The starting design is a nanobody that lies across a mostly helical face of its target, a DUF86 domain-containing protein. All three of its binding loops (CDR1, CDR2 and CDR3) take part. Nothing here was made or tested, so every structure and binding effect is a prediction.

Target sequence: MSREYNLYLRDILEAIGRINRYTRGMNYEEFLANDLVQGGVIRNLMVIGEAVKLIPEPLKCEHADISWRKIAGMRDILIHAYFGIHNEII

Starting design: QVQLVESGGGSVQAGGSLRLSCAASGTNFIILVAGWFRQAPGKEREGVAALTSNGGSTYYADSVKGRFTVSLDNAKNTVYLQMNSLKPEDTALYYCAALLRERVAPGTYTYNPYWGQGTQVTVSA

Modelled complex:
Amino acid sequence: MSREYNLYLRDILEAIGRINRYTRGMNYEEFLANDLVQGGVIRNLMVIGEAVKLIPEPLKCEHADISWRKIAGMRDILIHAYFGIHNEII
Amino acid sequence: QVQLVESGGGSVQAGGSLRLSCAASGTNFIILVAGWFRQAPGKEREGVAALTSNGGSTYYADSVKGRFTVSLDNAKNTVYLQMNSLKPEDTALYYCAALLRERVAPGTYTYNPYWGQGTQVTVSA
């Protein structure tokens, strides 16, 4: 298997880890009140969505336990919001 | 189960205004990202406007900048699209979409996309 695809899988796992670390122990009110944590979660979900786009279909079939269609829907929503932010800041 | 319910569509003459609403029903979630898409007959679906829950970002398609405003009321879990200076080109089926952070168990969260059924906006010359 290509080492390049392993790098994308690592990016996904690291982004998941960051989301879990940022939100550890937070209830709804704490999460809603913390715009920095919300931004960090959103950014890492975008990383996941972009990395998943680069994973070839045969590798996705090997991981049928992952809801790839849900991730694609998530990415579609995030790209419109993130693209606007990214364009204005950069 | 979470559902997105749009309202506020209808017919208006060019130059008029409409306000679309999208209410997310249910409990145990926070809207992270929400926005609006539209599709006119014979055209591809396009993103119109979106925002993040933390207030740090908004996005508008170039064709609607300065005319449309997206907003989120977190207390009501409702996303709005204020559409001013409407043009016939804005005629389309408008869909609400949202990415939610849902609590499935204590300390356990999932992130799910949702789409509404769409509401028709018709702008006559």

Numbering runs sequentially along each chain, without an antibody scheme. CDR1 rests on target Tyr28, Phe31, Leu32, Ile42 and Ile77. CDR2 reaches from target Asp35 and Gln38 to His80 and Ala81, while CDR3 spans target Ile19, Met26, Leu45 and the helix carrying Lys70 and Met74. Each step mutates the nanobody's parent sequence, meaning the best design so far.

Problem: Ile30 in CDR1 packs against target Tyr28, Phe31 and Leu32, while Arg103 in CDR3 has no steady partner. What do I30P and R103A do?

Solution: The modelled interface deteriorates sharply, with no reliable pose, and the parent stays. Proline may distort the loop and shrink a hydrophobic contact, though either mutation could be responsible.

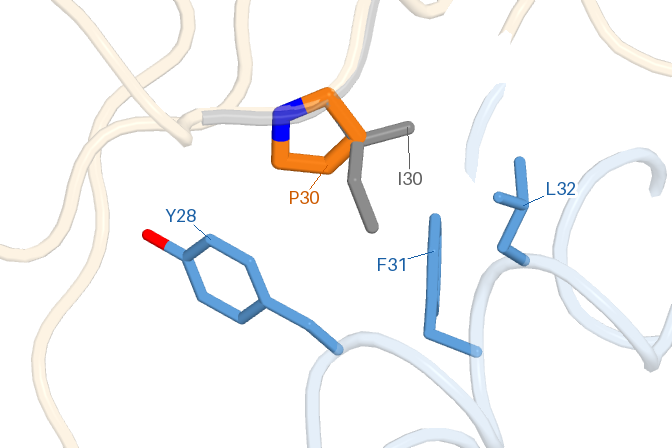
I30P beside target Tyr28, Phe31 and Leu32, with the old side chain gray, the new one orange and target residues blue. Here and below, any dashes link polar atoms that lie close in one sampled model; the description keeps to bonds found in a majority of the models.

Problem: Val33 touches target Ile42 and Ile77, Ser53 hydrogen-bonds to target Gln38, and Arg101 lies on target Thr23 and Phe31. How do V33L, S53D and R101K fare?

Solution: Predicted binding is greatly reduced, so none is kept. The variant cannot be placed with confidence. Leucine may crowd the target's isoleucines, and aspartate brings a negative charge near target Asp35.

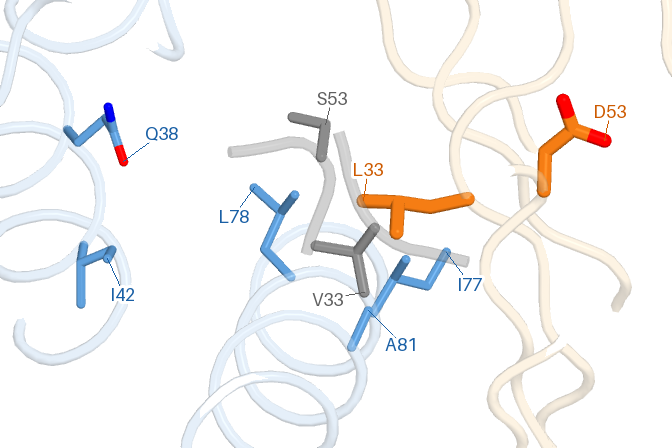
V33L and S53D with target Gln38, Ile42 and Ile77.

Problem: Binder Leu32 contacts target Phe31 and Ile42, Val33 contacts target Ile42 and Ile77, and Thr58 grazes target Ile85. What follows from L32F, V33I and T58Y?

Solution: The variant is inferior by the score and is dropped. Its pose is uncertain, but all three side chains grow, so crowding is plausible.

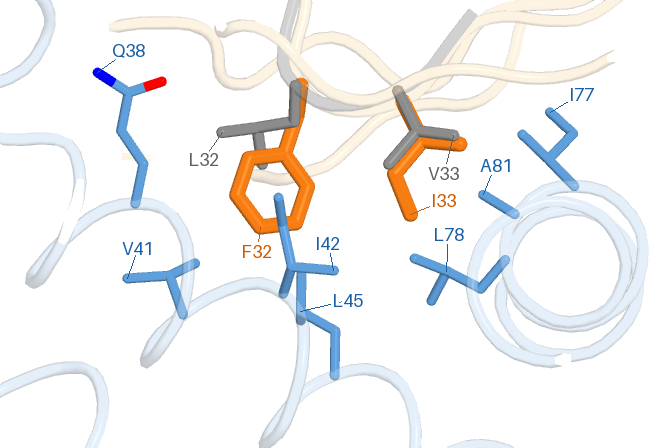
L32F and V33I with target Val41, Ile42, Leu45 and Ile77.

Problem: Asn54 hydrogen-bonds to target Gln38 and the Asp35 backbone, Ser57 brushes target Ala81 and Ile85, and Pro113 sits on target Lys70 and Gly73. What about N54P, S57K and P113L?

Solution: This step is predicted to be very damaging and is discarded. No dependable pose emerges. Proline cannot donate asparagine's hydrogen bonds and may bend CDR2, but its share of the loss is unknown.

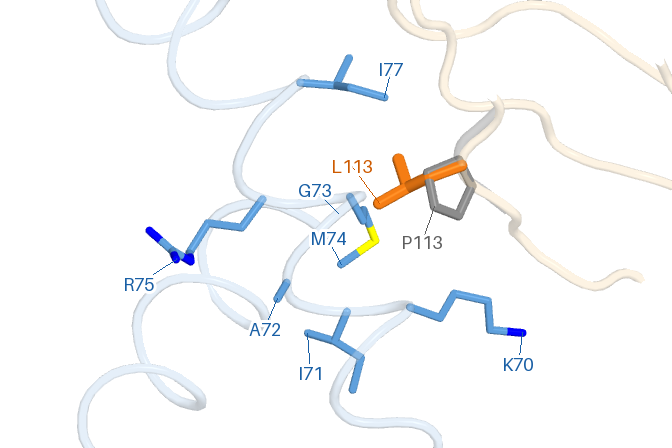
P113L with target Lys70, Gly73 and Met74.

Problem: Tyr59 rests on target His80 and Gly84, and Arg103 has no lasting contact. What is the effect of Y59L with R103Q?

Solution: The variant is predicted to bind much more weakly, and the parent stands. Its placement is unresolved. A purely nonpolar side chain may suit position 59 poorly, or Arg103 may matter in ways its contacts do not show.

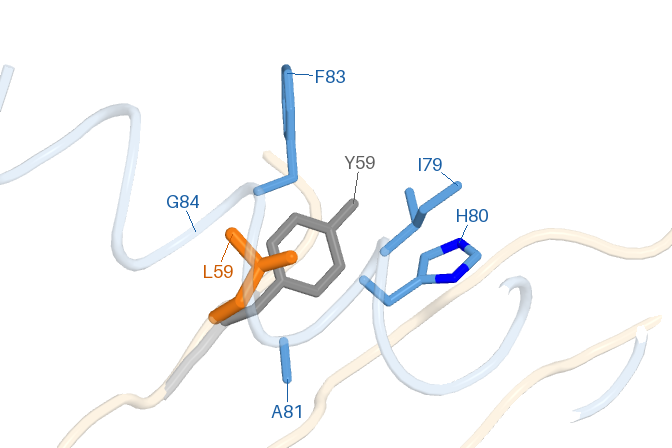
Y59L with target His80, Ala81 and Gly84.

Problem: Binder Leu32 touches target Phe31 and Ile42, Leu99 touches target Met74 and Leu78, and Ala105 has no steady partner. How do L32I, L99V and A105G compare?

Solution: Predicted binding is essentially unchanged, and the parent is retained. Binder Ile32 keeps target Phe31 but loses Ile42, while Val99 holds target Met74 and Leu78 and adds Ile77. Val33 gains target Leu78, and Arg101 loses target Thr23. These similar aliphatic side chains seem to trade contacts evenly.

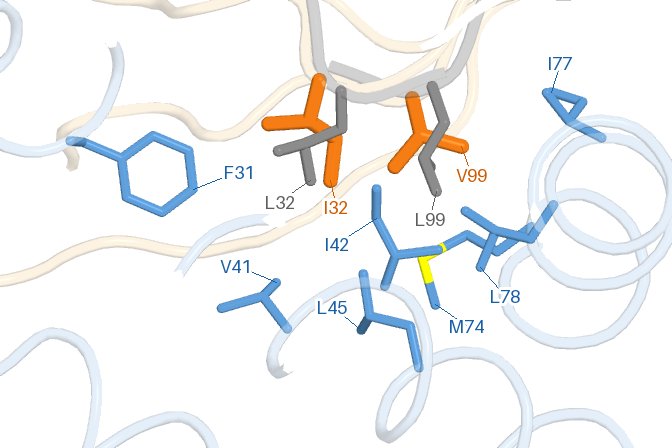
L99V and L32I with target Phe31, Ile42, Met74, Ile77 and Leu78.

Problem: Asn112 hydrogen-bonds to target Lys70. Ser57 lightly touches target Ala81 and Ile85, as Tyr114 does target Ile77. What do S57N, N112K and Y114I bring?

Solution: The variant is far inferior by the score and is set aside. There is no trustworthy pose, but repulsion between the new lysine and target Lys70 is a likely contributor.

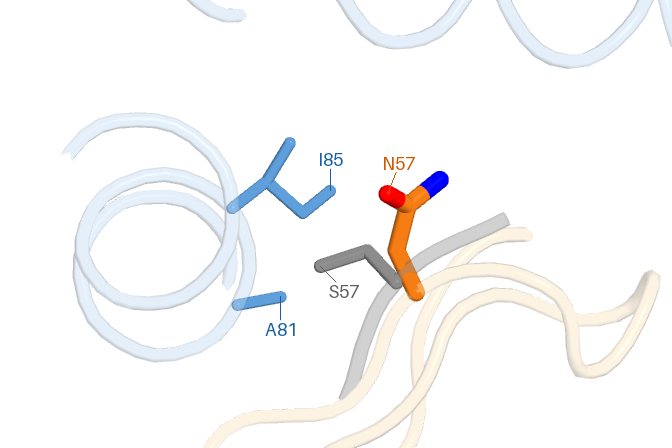
S57N with target Ala81 and Ile85.

Problem: Binder Phe29 skims target Tyr28, and Tyr109 hydrogen-bonds to the backbone of target Met26. What happens with F29N and Y109P?

Solution: Predicted binding falls steeply, and neither is kept. The model finds no convincing pose. Proline lacks tyrosine's ring and hydroxyl and may also reshape CDR3.

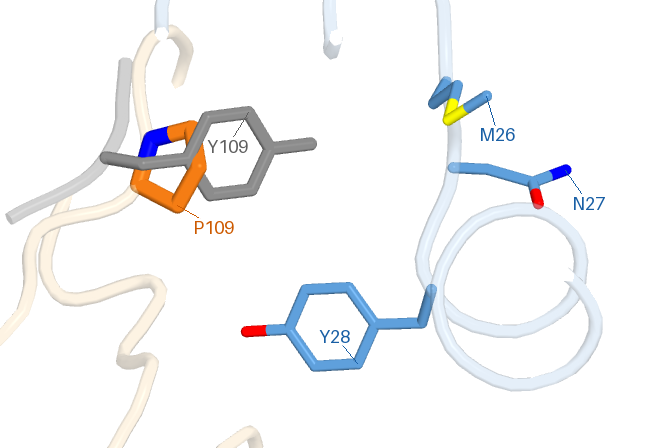
Y109P with target Met26, Asn27 and Tyr28.

Problem: Asn54 makes hydrogen bonds to target Asp35 and Gln38, and Tyr59 lies against target His80 and Gly84. How does the pair N54L and Y59N fare?

Solution: The modelled interface improves, and this variant becomes the parent sequence. Leu54 gives up the hydrogen bonds but packs against target Asp35, Gln38, Gly39 and Ile42. Asn59 only brushes the region around target His80. Thr52 gains target Tyr82, while binder Asn74 leaves target Leu32. The added hydrophobic packing may explain the gain, though neither mutation is tried alone.

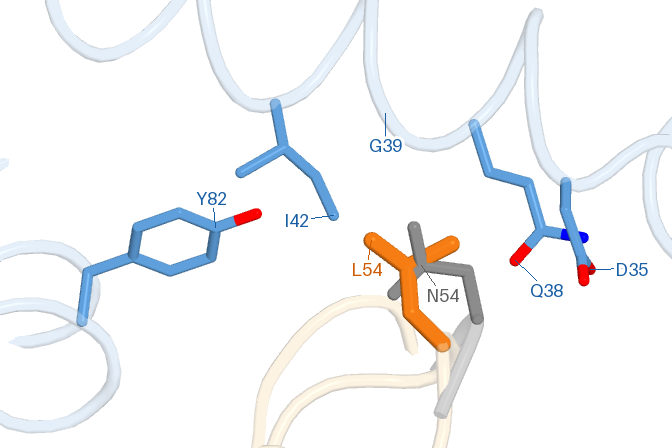
N54L with target Asp35, Gln38, Gly39 and Ile42.

Problem: Ala50 sits against target His80 and Ala81, and Thr52 against target Ile42 and Tyr82. What do A50V and T52S do?

Solution: The pair is predicted to be damaging and is not carried forward. With the pose in doubt, one possibility is that valine overfills the space alanine occupies.

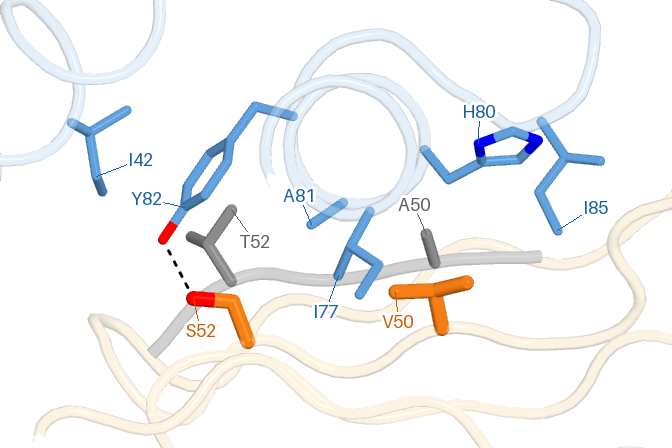
A50V and T52S with target Ile42, His80, Ala81 and Tyr82.

Problem: In this parent, Arg101 packs against target Phe31 and Asn112 hydrogen-bonds to target Lys70. What follows from R101M and N112E?

Solution: The variant is predicted to bind more tightly and becomes the parent. Met101 packs against target Tyr28 and Phe31, and its backbone hydrogen-bonds to Tyr28. Glu112 forms a salt bridge with target Lys70. Tyr109 gains target Thr23, although Ser53 loses its bond to target Gln38 and Trp115 leaves target Ile77. Both mutations may help, one setting a nonpolar chain against aromatic rings and the other pairing opposite charges.

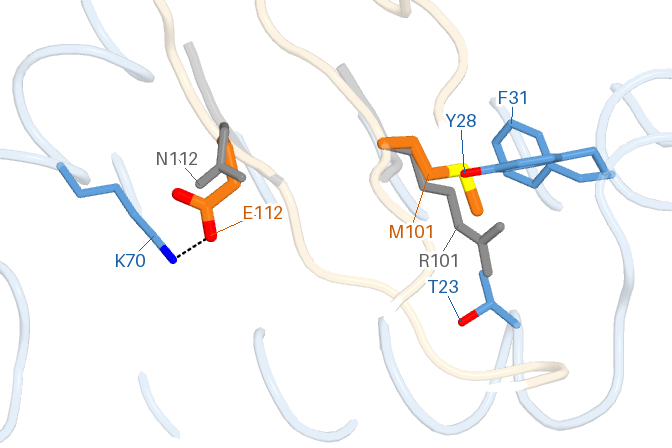
R101M and N112E with target Tyr28, Phe31 and Lys70.

Problem: Glu102 grazes target Tyr28. Tyr109 lies on target Thr23 and Tyr28 and bonds to the Met26 backbone. What about E102F and Y109I?

Solution: The modelled interface deteriorates badly, leaving the parent in place. The variant has no clear pose. Isoleucine, like proline earlier, cannot supply the hydroxyl, which suggests that tyrosine matters here.

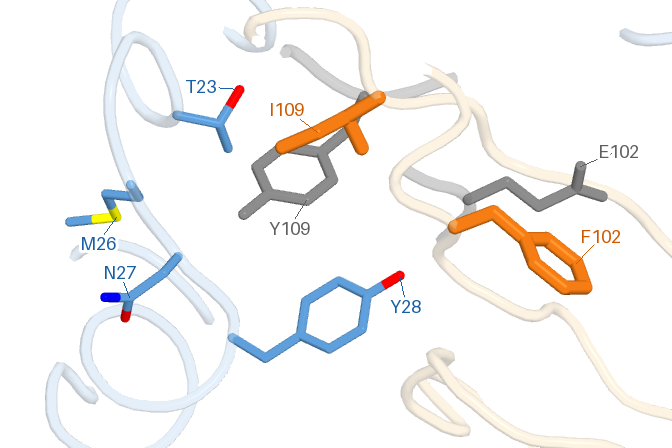
Y109I and E102F with target Thr23, Met26 and Tyr28.

Problem: Thr52 touches target Tyr82, Leu100 has no steady contact, and Pro113 rests on target Lys70, Gly73 and Met74. How do T52S, L100A and P113F fare?

Solution: This step is predicted to be highly advantageous, and all three pass into the parent. Phe113 keeps proline's partners and adds target Ile77, which Ala97 relinquishes. Ser52 hydrogen-bonds to target Tyr82, while Ala100 stays clear of the target. Val33 gains target Ala81, Leu54 gains target Phe31, and Asn59 bonds to the target His80 backbone.

A flat ring plausibly suits the helix surface at target Gly73, where no side chain protrudes, though the credit cannot be divided. The result also makes A50V the likelier cause of the earlier loss alongside T52S.

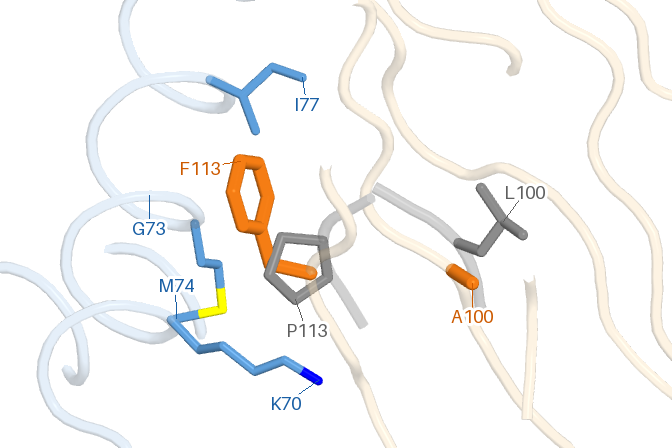
P113F and L100A with target Lys70, Gly73, Met74 and Ile77.

Problem: Ser52 hydrogen-bonds to target Tyr82, and Gly107 skims the target from Thr23 to Met26. What is the effect of S52I and G107N?

Solution: Predicted binding is strongly reduced, so both are dropped. Ile52 touches target Ala81 and Tyr82 without the hydrogen bond, and Asn107 meets target Gly25. Leu54 loses target Phe31 and Ile42, and Met101 loses its bond to target Tyr28. The added bulk may push neighboring residues off their partners.

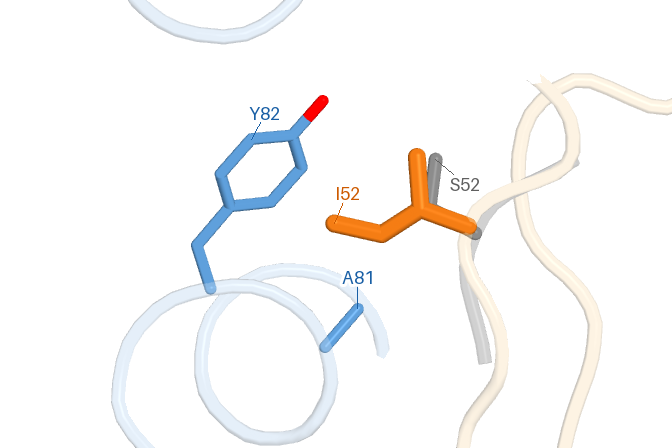
S52I with target Ala81 and Tyr82.

Problem: Ser52 bonds to target Tyr82, while Tyr111 covers target Ile19, Val41 and Leu45. What do S52V and Y111M bring?

Solution: The variant is far inferior by the score and is not kept. Its position is uncertain. Valine, like isoleucine, removes the hydroxyl at 52, and methionine may fill the hydrophobic patch less well than a ring.

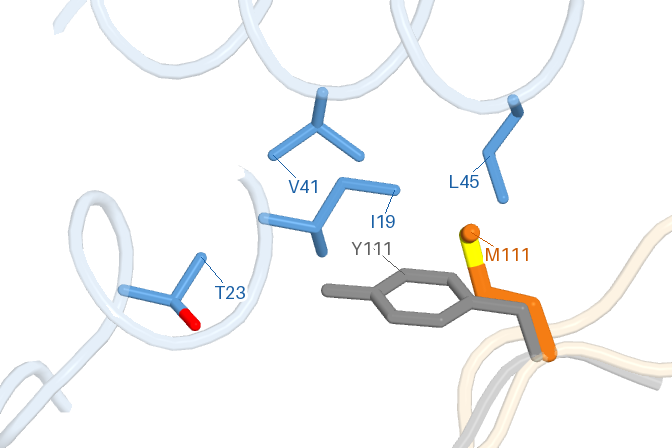
Y111M with target Ile19, Val41 and Leu45.

Problem: Ser57 brushes target Ala81. Asn59 bonds to the backbone of target His80 and Ala81, and Phe113 lies on target Lys70, Gly73, Met74 and Ile77. What happens with S57F, N59Y and F113M?

Solution: Much weaker binding is predicted, and the parent stays. No pose is reliable. Tyrosine served at 59 in the starting design, but restoring it probably sacrifices the backbone bonds that asparagine now makes. The other mutations may also contribute.

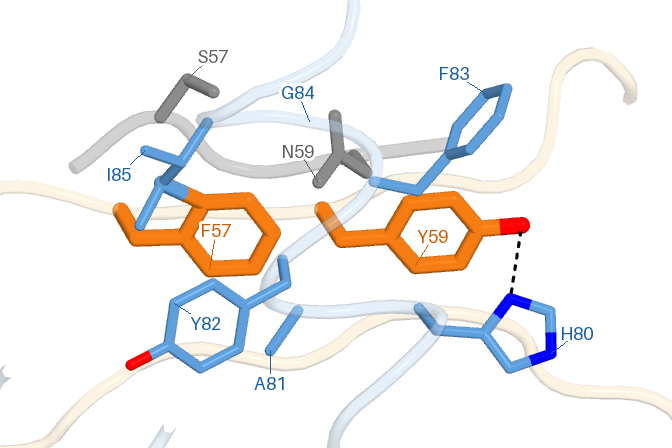
N59Y and S57F with target His80, Ala81 and Gly84.

Problem: Val33 packs against target Ile77 and Ala81, and Phe113 against the helix around target Gly73. How do V33N and F113M compare?

Solution: The pair is predicted to be severely damaging and is discarded. Without a settled pose the cause is unclear, but asparagine puts a polar group on a nonpolar surface, and methionine again removes the ring at 113.

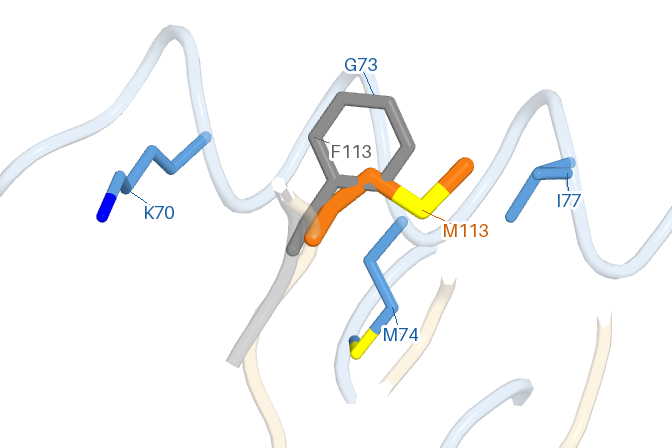
F113M with target Lys70, Gly73, Met74 and Ile77.

Problem: Binder Leu32 touches target Phe31, Asn59 bonds to the backbone of target His80 and Ala81, and Ala98 grazes target Ile77. What follows from L32W, N59I and A98Y?

Solution: The modelled interface deteriorates greatly, and the parent is retained. The variant cannot be positioned confidently. Isoleucine cannot make asparagine's side-chain hydrogen bonds, and the large aromatics may not fit.

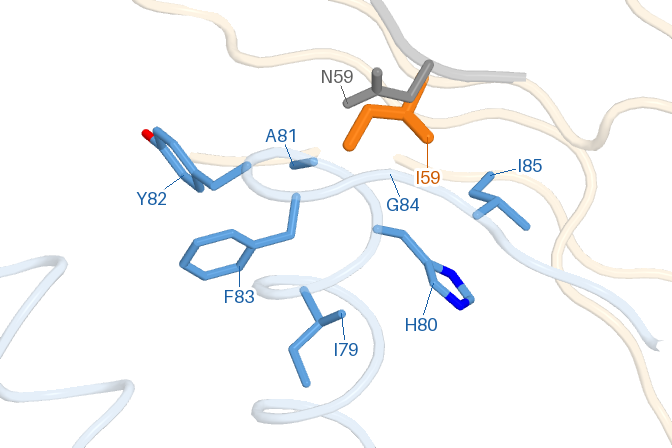
N59I with target His80, Ala81 and Gly84.

The best design carries T52S, N54L, Y59N, L100A, R101M, N112E and P113F. It is far superior to the start by the score, and its interface is predicted with confidence.

Final design: QVQLVESGGGSVQAGGSLRLSCAASGTNFIILVAGWFRQAPGKEREGVAALSSLGGSTNYADSVKGRFTVSLDNAKNTVYLQMNSLKPEDTALYYCAALAMERVAPGTYTYEFYWGQGTQVTVSA

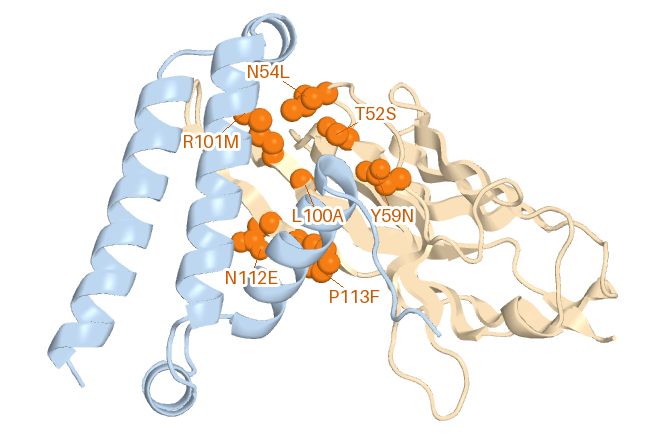
The whole final complex, with the target pale blue, the binder pale orange and side chains that differ from the start as orange spheres.

The predictions favor hydrophobic cover for target Tyr28, Phe31 and Ile42, supplied by binder Ile30, Leu32, Leu54 and Met101. They favor compact side chains at binder positions 33 and 50, and an aliphatic one at 99, against the target helix from Met74 to Ala81. Rings appear to suit binder 111, over target Ile19, Val41 and Leu45, and binder 113, over target Gly73.

The favored polar groups each have a partner: Ser52 with target Tyr82, Asn59 with the backbone of target His80 and Ala81, Tyr109 with the backbone of target Met26, and Glu112 with target Lys70.

Because mutations always come in groups, the warnings are inferences. The predictions disfavor new prolines at contacting loop positions, large aromatics at binder 32, extra bulk at 33, 50 or 57, and a polar residue at 33. They also disfavor aliphatic replacements at 52, 59 or 109, and a positive charge facing target Lys70.